# A Nanobody Against a STAS/SEC14 Domain-Containing Protein from Sphingomonas

Target, STAS/SEC14 domain-containing protein: MIAPTYFIEPDAANEFLRLTLTGDWDVAISQRFAADVARTLREMIGQGARPGHLRTLIDMRRKSLLPQNAAAEFAKMVRPDSPSKRIAMLVSGAIHRLQARRMSGERHQVFGSEEAAMAWLMDPSAPPRVFDMAAASAG

Starting binder, a nanobody numbered sequentially from its first residue: EVQLVESGGGLVQTGGSLRLSCTASGSISSFILMGWYRQVPGTQYELVAGITSGGKISYEDSVKGRFTISRDNAKNTLYLQMNSLKPEDTGMYYCAGYGRDTGRFSWGQGTQVTVSS

A model of the two together, with the target as the first chain:
């Protein structure tokens, strides 16, 4: 059993946000995570990061299955009004990957490899378009 | 921790060429993505060219066909060949690598490229 926790690692100058999610989450940790992410995003914008230009990696390789009650809080992070241009979700296992794909939306993709996730996430040829470009490329 | 040191910047006329080098203090296989970033005064850092540990290469649209990224794993060196330089290419160029084990970018100190008319 892995203790539920998260790490939030911003890089405002590079407009990059790394999130590491570990363990089984209930509603309480999901809500704390969402609040802490929102605070971090405001701080990054205050340091010059442009809304709609962020690239976010969510490392879920050590997270268990996403329970249904936690999925709604996670979905709020990938909404169209998110400041992230692209969101890459890094998962392990075929079952975990299938669950994450059911949560897939316009601006995010699921990867089993950190290399593939970073290649897609940091591709310089896809310039930011805050509300126009949420299309995911198959990895 | 692997340190990155850039070289090869300088002053060049429009249409000229420069070759940037980035030498790592250790194995560049510790990075799953390496790239060249530039900062034009008053802007954020932008990834100009990137190369993954598996060899996948990508470029910013404004430099495609003019810039070539490459690496030499035996020399632990990343290169950026910049041809047909334009005044808008002027900026501070940084080598950066995203660490496999750290999940963070490591940055060099930068090398200035200035393209005169």
């Amino acid at each position: 059993m892995i203790a539920p926790t998260y790490f939030i690692e911003p890089d405002a100058a590079n407009e990059f946000l790394r999130l590491t999610l570990t363990g089984d989450w209930d509603v309480a940790i999901s809500q704390r995570f969402a609040a802490d992410v929102a605070r971090t995003l405001r701080e990054m914008i205050g340091q010059g990061a442009r809304p709609g230009h962020l690239r976010t990696l969510i490392d879920m390789r050590r997270k268990s299955l996403l329970p249904q009650n936690a999925a709604a809080e996670f979905a709020k992070m990938v909404r169209p009004d998110s400041p992230s241009k692209r969101i890459a979700m890094l998962v392990s296992g075929a079952i975990h990957r299938l669950q994450a794909r059911r949560m897939s939306g316009e601006r995010h993709q699921v990867f089993g490899s950190e290399e593939a996730a970073m290649a897609w996430l940091m591709d310089p040829s896809a310039p930011p378009r805050v509300f126009d470009m949420a299309a995911a490329s198959a990895g | 921790e692997v340190q990155l040191v850039e070289s090869g910047g300088g002053l060049v006329q429009t249409g000229g060429s420069l070759r940037l080098s980035c030498t790592a203090s250790g194995s560049i296989s510790s990075f799953i993505l390496m790239g060249w970033y530039r900062q034009v005064p008053g802007t954020q850092y932008e990834l100009v060219a990137g190369i993954t540990s598996g060899g996948k290469i990508s470029y910013e649209d404004s430099v495609k066909g003019r810039f070539t990224i490459s690496r030499d794993n035996a020399k632990n060196t990343l290169y950026l060949q910049m041809n047909s330089l334009k005044p808008e290419d002027t900026g501070m160029y940084y080598c950066a690598g995203y660490g496999r084990d750290t999940g963070r970018f490591s940055w060099g100190q930068g090398t200035q490229v200035t393209v005169s008319s």

Every structure and every binding outcome described here was computed, not measured.

1. The substitution was S to D at position 58, in CDR2. In the parent, S58 made only slight contact with the target's D123 and P124. With D58, the binder was predicted to bind the target about as tightly as before, and the parent was kept. The new side chain rested against P124 but brought a negative charge close to that of D123. Repulsion between the two may have cancelled whatever the larger side chain gained.

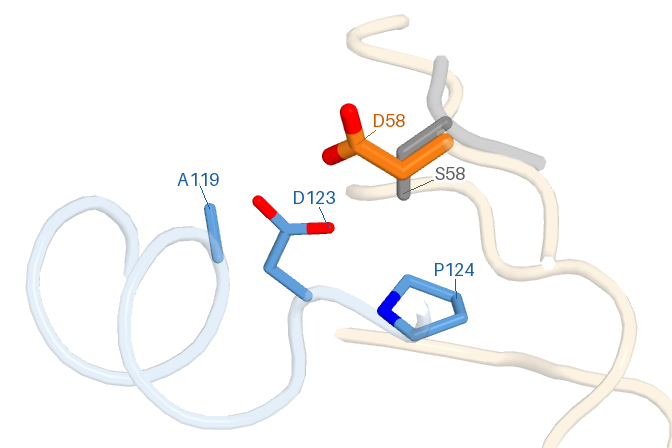
S to D at position 58, with the old side chain in gray, the new one in orange, and target residues A119, D123 and P124 in blue. The close-ups each come from a single predicted structure, whose polar contacts are dashed; the text follows the consensus of the predictions, so the two can differ.

2. The substitution was S to R at position 53, also in CDR2, where the parent's serine hydrogen-bonded to E115 of the target. Against the target, the S53R variant was predicted to perform on par with the parent, which stayed in place. R53 formed a salt bridge with E115 instead. One polar partner for the glutamate had been exchanged for another, which may be why little changed.

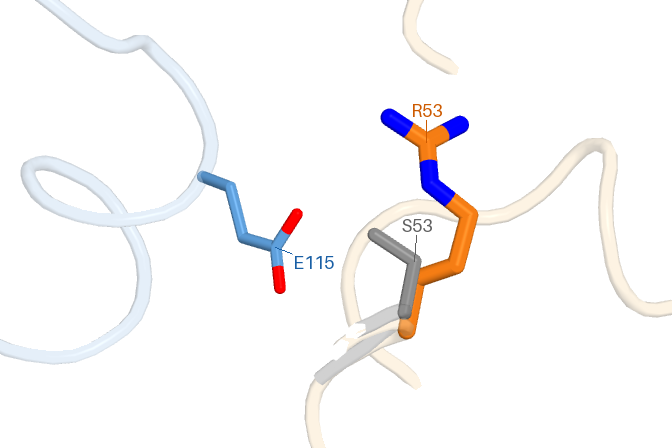
S to R at position 53, shown beside target residue E115.

3. Two substitutions were made together: I to L at position 32 in CDR1, and S to I at position 58. I32 lay against the target's E114, while S58 only grazed D123 and P124. Predicted binding was enhanced by the pair, and both substitutions were carried into a new parent. L32 kept the contact with E114, and I58 now rested on A119, D123 and P124; the binder's E60 also reached P124. The added hydrophobic surface at position 58 is a plausible source of the gain, but the two changes were not tested apart.

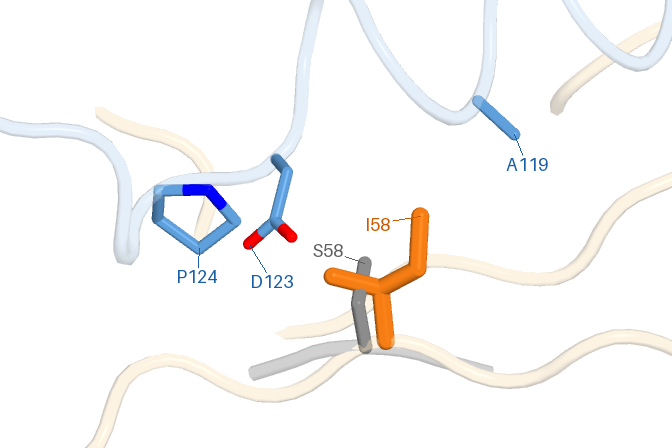
S to I at position 58, with target residues A119, D123 and P124.

4. The substitution was I to A at position 57, a CDR2 residue with no steady contact to the target. Predicted affinity improved over the parent, and A57 was carried forward. The alanine touched nothing on the target either, and some neighboring contacts disappeared: Y37 with M122, and I58 with A119 and D123. The contacts therefore do not explain the improvement.

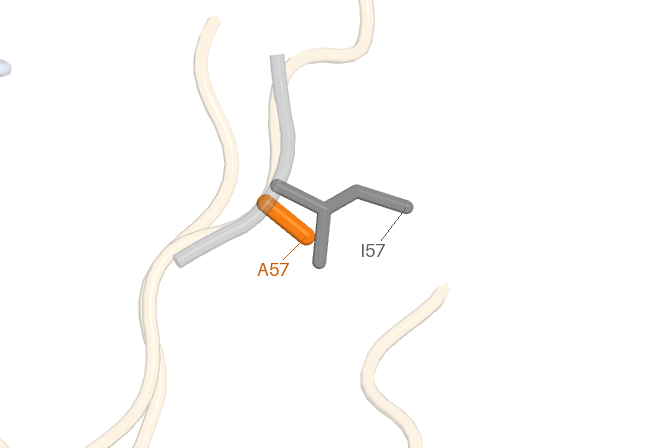
I to A at position 57, where no target residue lies close enough to be drawn.

5. Two substitutions were combined: L to F at position 33 in CDR1, and G to A at position 103 in CDR3. L33 sat against the target's M122; G103 lay near F16 and R18 with little contact. The interaction made by this variant was predicted to keep the strength of the parent's, so neither change was adopted. The binder settled somewhat differently on the target. F33 covered both M118 and M122, and A103 met E9, but the salt bridge between the binder's E46 and the target's R50 was lost. Gains and losses may simply have balanced.

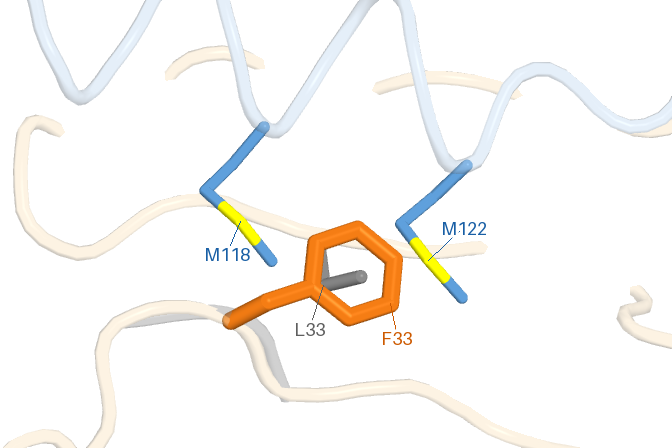
L to F at position 33, with the old binder laid onto the new pose beside target residues M118 and M122.

6. G to A at position 103 was next made alone, with L33 left in place. The glycine had only slight contact with F16 and R18. This substitution was predicted to hurt binding severely, and the parent was retained. A103 touched R18, and I58 gained M122, but S53 lost its hydrogen bond to E115. That lost polar contact may be part of the cause. Since the same alanine was tolerated alongside F33, its effect appears to depend on its surroundings.

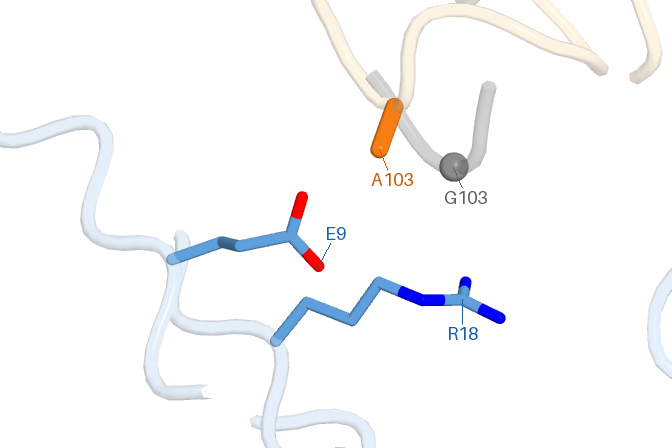
G to A at position 103, with target residues E9 and R18.

7. The substitution was G to S at position 54, in CDR2, where the glycine's backbone hydrogen-bonded to E115 of the target. With S54, the binder was predicted to bind just about as tightly as the parent, which remained unchanged. The backbone bond persisted, and the serine added a hydrogen bond of its own to E115. T52 and S53 already bonded to this glutamate, so one more such bond may have had little to add.

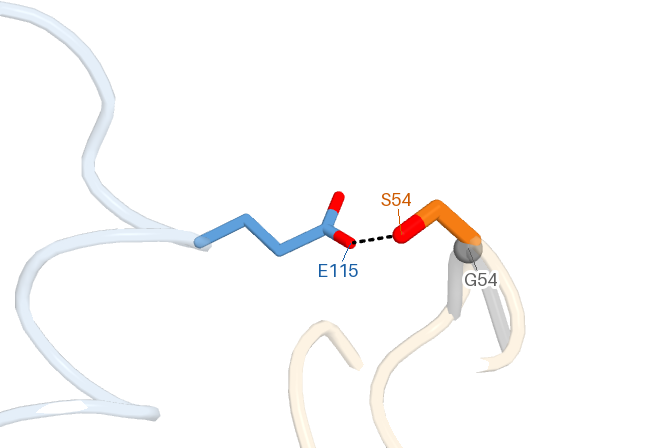
G to S at position 54, with target residue E115.

8. Three substitutions came together: L to F at position 33, Y to V at position 59 and Y to D at position 98. L33 rested on M122, and Y59 lightly touched P124. Y98, in CDR3, lay against F16, E114 and M118 and hydrogen-bonded to R18 and E114. Against the target, this variant was predicted to perform far worse than the parent, which was kept. Its modelled placement was too uncertain for new contacts to be read. Aspartate cannot replace the broad aromatic surface of Y98, a likely contributor, though the trio leaves no single change to blame.

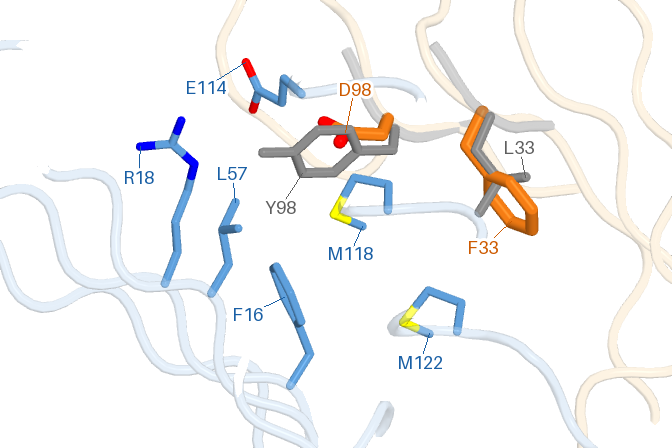
Y to D at position 98 and L to F at position 33, laid onto the earlier design's pose near target residues F16, R18, L57, E114, M118 and M122.

9. The substitution was F to L at position 105, in CDR3. In the parent, F105 sat among F16, M118 and M122 of the target. Predicted binding was greatly diminished by this single change, and F105 was retained. No reliable placement emerged from which to read the leucine's contacts. Leucine is hydrophobic too, but it is smaller and has no aromatic ring, so it probably fills this site less well.

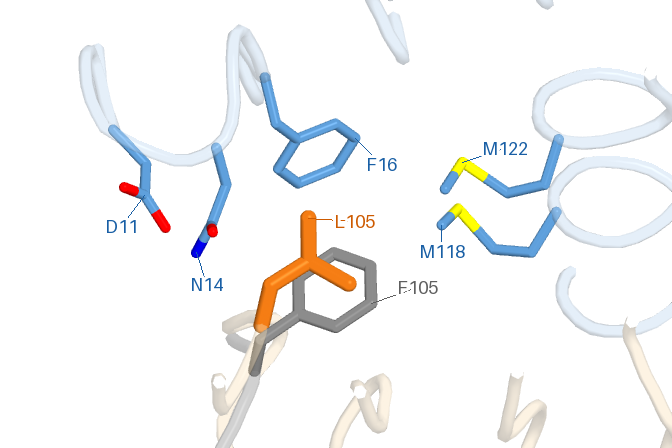
F to L at position 105, with target residues D11, N14, F16, M118 and M122.

10. Three substitutions were made: L to F at position 33, T to V at position 52 and G to A at position 103. L33 touched M122, T52 both contacted and hydrogen-bonded to E115, and G103 had slight contact with F16 and R18. Predicted affinity improved over the parent, and all three were carried forward. F33 covered M118 and M122, A103 met E9, and V52 touched E115, M118 and A119. Because F33 and A103 without V52 had only matched the same parent, V52 appears to supply the difference, perhaps by trading a polar contact for hydrophobic ones.

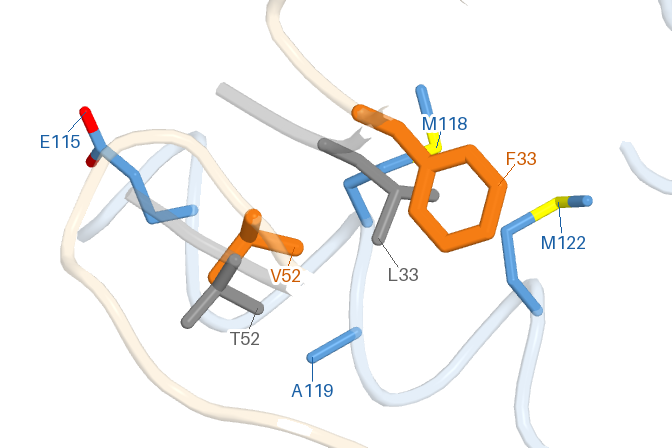
T to V at position 52 and L to F at position 33, with target residues E115, M118, A119 and M122.

11. The substitutions were L to A at position 32, R to L at position 100 and A to Y at position 103. L32 contacted E114, E115 and M118. R100, in CDR3, formed salt bridges with E114 and E115 and a backbone hydrogen bond to R18, while A103 touched E9. The interaction was predicted to lose a great deal of strength against the parent, which was kept. The new contacts could not be read with confidence. Removing the positive charge that faced two glutamates is a plausible cause, but the three changes were not separated.

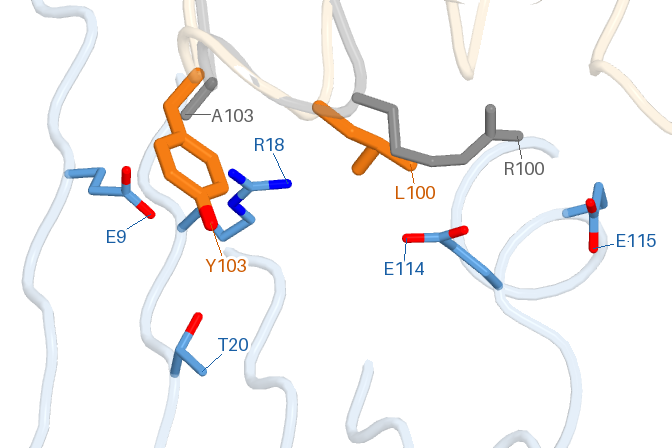
A to Y at position 103 and R to L at position 100, laid onto the earlier design's pose near target residues E9, R18, T20, E114 and E115.

12. The substitutions were L to T at position 32, V to R at position 52 and S to V at position 53. L32 contacted E114, E115 and M118; V52 lay on E115, M118 and A119; S53 hydrogen-bonded to E115. Together they were predicted to hurt binding badly, and none was adopted. The modelled complex was again too uncertain to show what the new residues touched. Polar side chains in place of two hydrophobic ones may have left M118 poorly covered, though the combination hides each share.

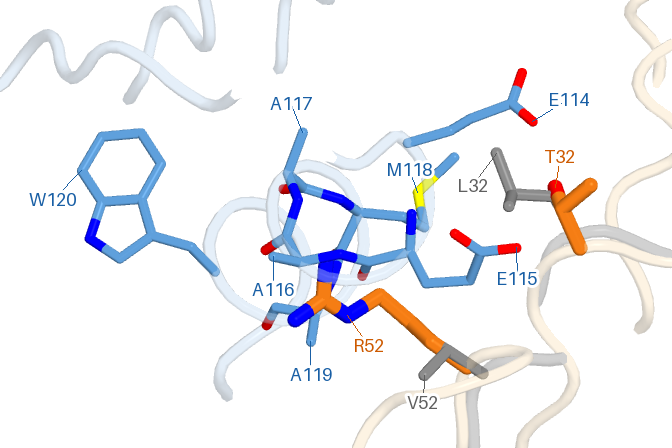
V to R at position 52 and L to T at position 32, laid onto the earlier design's pose near target residues E114 through W120.

13. The substitutions were I to F at position 58, D to T at position 101 and R to N at position 104. I58 rested on M122 and P124; in CDR3, D101 slightly touched R18, and R104 did the same with P10 and D11. With these changes, the binder was predicted to bind far less tightly, and the parent stood. F58 lay on D123 and P124 but no longer on M122, while T101 and N104 made no steady contact. L32 and F33 also lost M118. The larger ring at position 58 may have disturbed its neighbors, but the other two changes could share the blame.

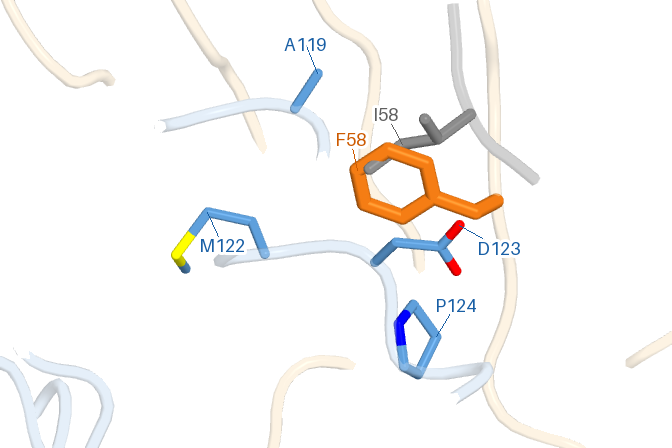
I to F at position 58, with target residues A119, M122, D123 and P124.

14. The substitutions were S to F at position 53, D to T at position 101 and F to I at position 105. S53 hydrogen-bonded to E115, and D101 slightly touched R18. F105 lay against N14, F16 and M122, with a backbone hydrogen bond to D11. Against the target, this variant was predicted to perform far worse than the parent, which was retained. No dependable set of new contacts was available. Loss of the aromatic ring at position 105 is a likely factor, in keeping with the result for leucine there, but it was not isolated here.

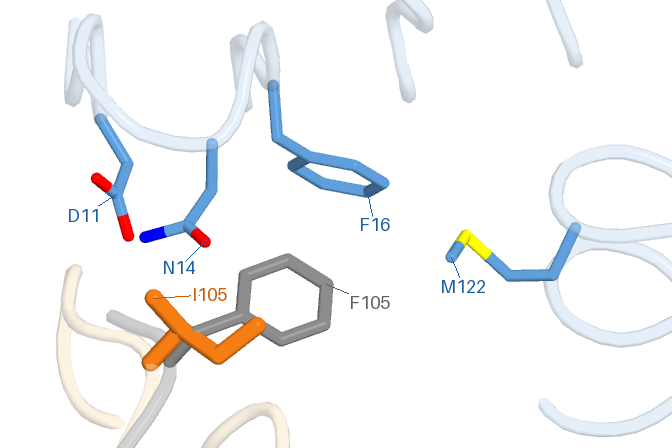
F to I at position 105, laid onto the earlier design's pose near target residues D11, N14, F16 and M122.

15. The substitutions were F to M at position 33 and S to L at position 53. F33 covered M118 and M122, while S53 hydrogen-bonded to E115. Predicted binding was diminished by the pair, and the parent was kept. M33 still reached both methionines, but L53 only brushed E115. Elsewhere, V52 lost M118 and I58 lost P124. Leucine cannot replace serine's hydrogen bond, which may account for part of the decline.

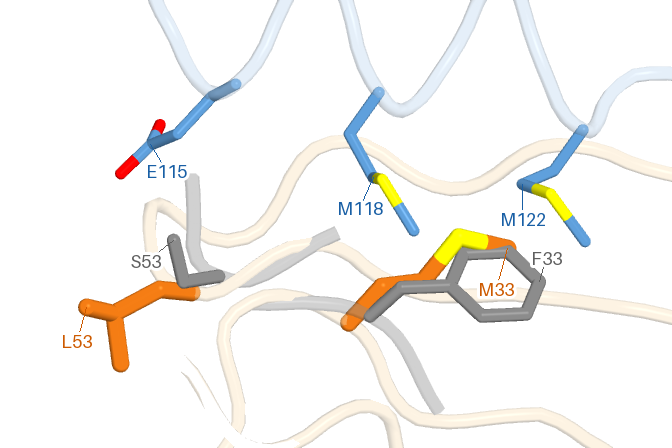
F to M at position 33 and S to L at position 53, with target residues E115, M118 and M122.

16. The substitutions were S to R at position 30, L to I at position 32 and V to F at position 52. S30 had no steady contact; L32 touched E114, E115 and M118; V52 touched E115, M118 and A119. Predicted affinity was lower than the parent's, so none was carried forward. R30 still met nothing, I32 kept all three contacts, and F52 kept M118 and A119 but not E115. R100 lost its salt bridge with E114 and its backbone bond to R18. The bulkier F52 may have crowded the interface, though this was not tested alone.

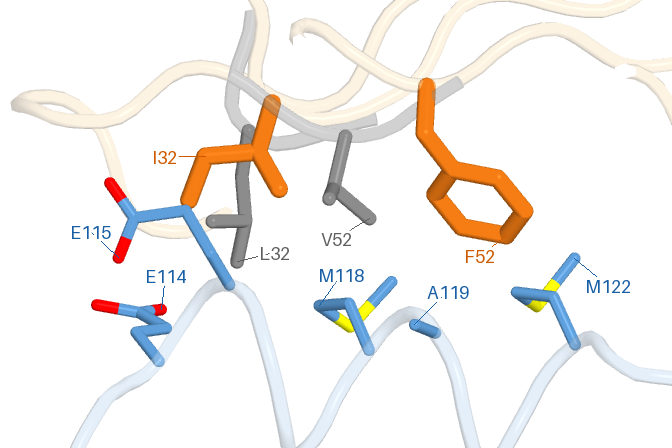
L to I at position 32 and V to F at position 52, with target residues E114, E115, M118, A119 and M122.

17. The substitutions were V to I at position 52 and Y to R at position 98. V52 lay on E115, M118 and A119, and Y98 on F16 and M118. The interaction was predicted to be far weaker than the parent's, which remained in place. The new contacts could not be read reliably. As with aspartate at position 98, arginine gives up the aromatic surface, a probable contributor that the accompanying V52I leaves unproven.

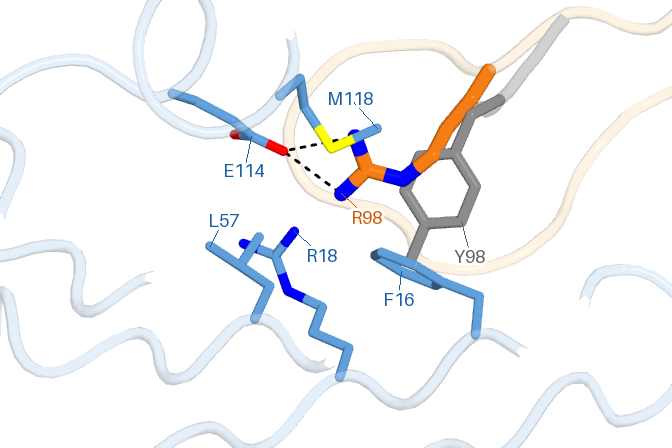
Y to R at position 98, with target residues F16, R18, L57, E114 and M118.

18. The substitution was R to Q at position 100, where the arginine formed salt bridges with E114 and E115 and a backbone hydrogen bond to R18. This single change was predicted to hurt binding severely, and R100 was kept. The glutamine's own contacts could not be placed with confidence. Glutamine is polar but uncharged, so it cannot form those salt bridges, the likeliest reason for the loss.

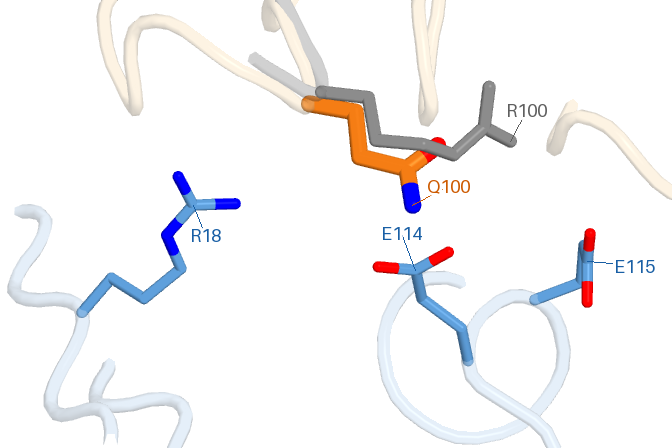
R to Q at position 100, laid onto the earlier design's pose near target residues R18, E114 and E115.

The best design overall was the variant from paragraph 10, carrying L32, F33, V52, A57, I58 and A103. It was predicted to bind far better than the starting nanobody.

Best design: EVQLVESGGGLVQTGGSLRLSCTASGSISSFLFMGWYRQVPGTQYELVAGIVSGGKAIYEDSVKGRFTISRDNAKNTLYLQMNSLKPEDTGMYYCAGYGRDTARFSWGQGTQVTVSS

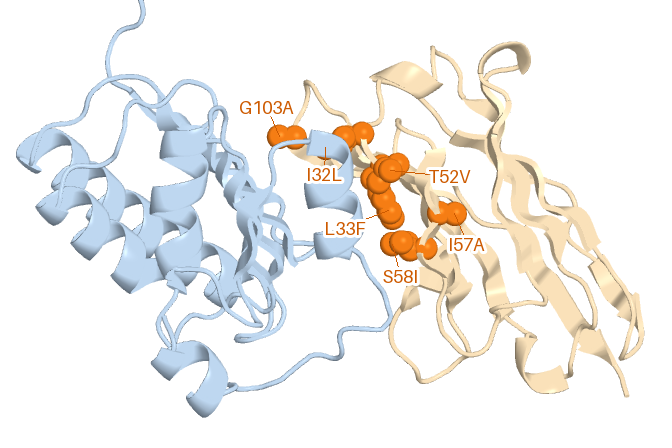
The whole complex, with the target in pale blue, the binder in pale orange, and the side chains that differ from the start as orange spheres.

**What this target wants from a binder**

The predictions favor a hydrophobic center bordered by well-placed polar groups. F105 is the clearest requirement: leucine alone was costly there, and isoleucine failed in company. Y98 probably also needs its aromatic ring, since both charged replacements failed, though never alone. Around M118, A119 and M122, the predictions favor F33 and a compact V52; isoleucine, phenylalanine and arginine at position 52 all appeared in weaker combinations. Leucine suits position 32, although its own contribution was never isolated.

The target's E114 and E115 call for positive charge or hydrogen bonding. R100 should stay, as neutral glutamine alone was costly. Position 53 accepted serine or arginine, while its hydrophobic replacements appeared only in losing combinations. Position 54 tolerated glycine or serine equally.

Near P124, isoleucine at position 58 is favored over aspartate, whose charge faces D123, and probably over phenylalanine. A57 helped without touching the target, a reminder that contacts do not explain everything. A103 is advisable only with F33 present, because alone beside L33 it was predicted to be harmful.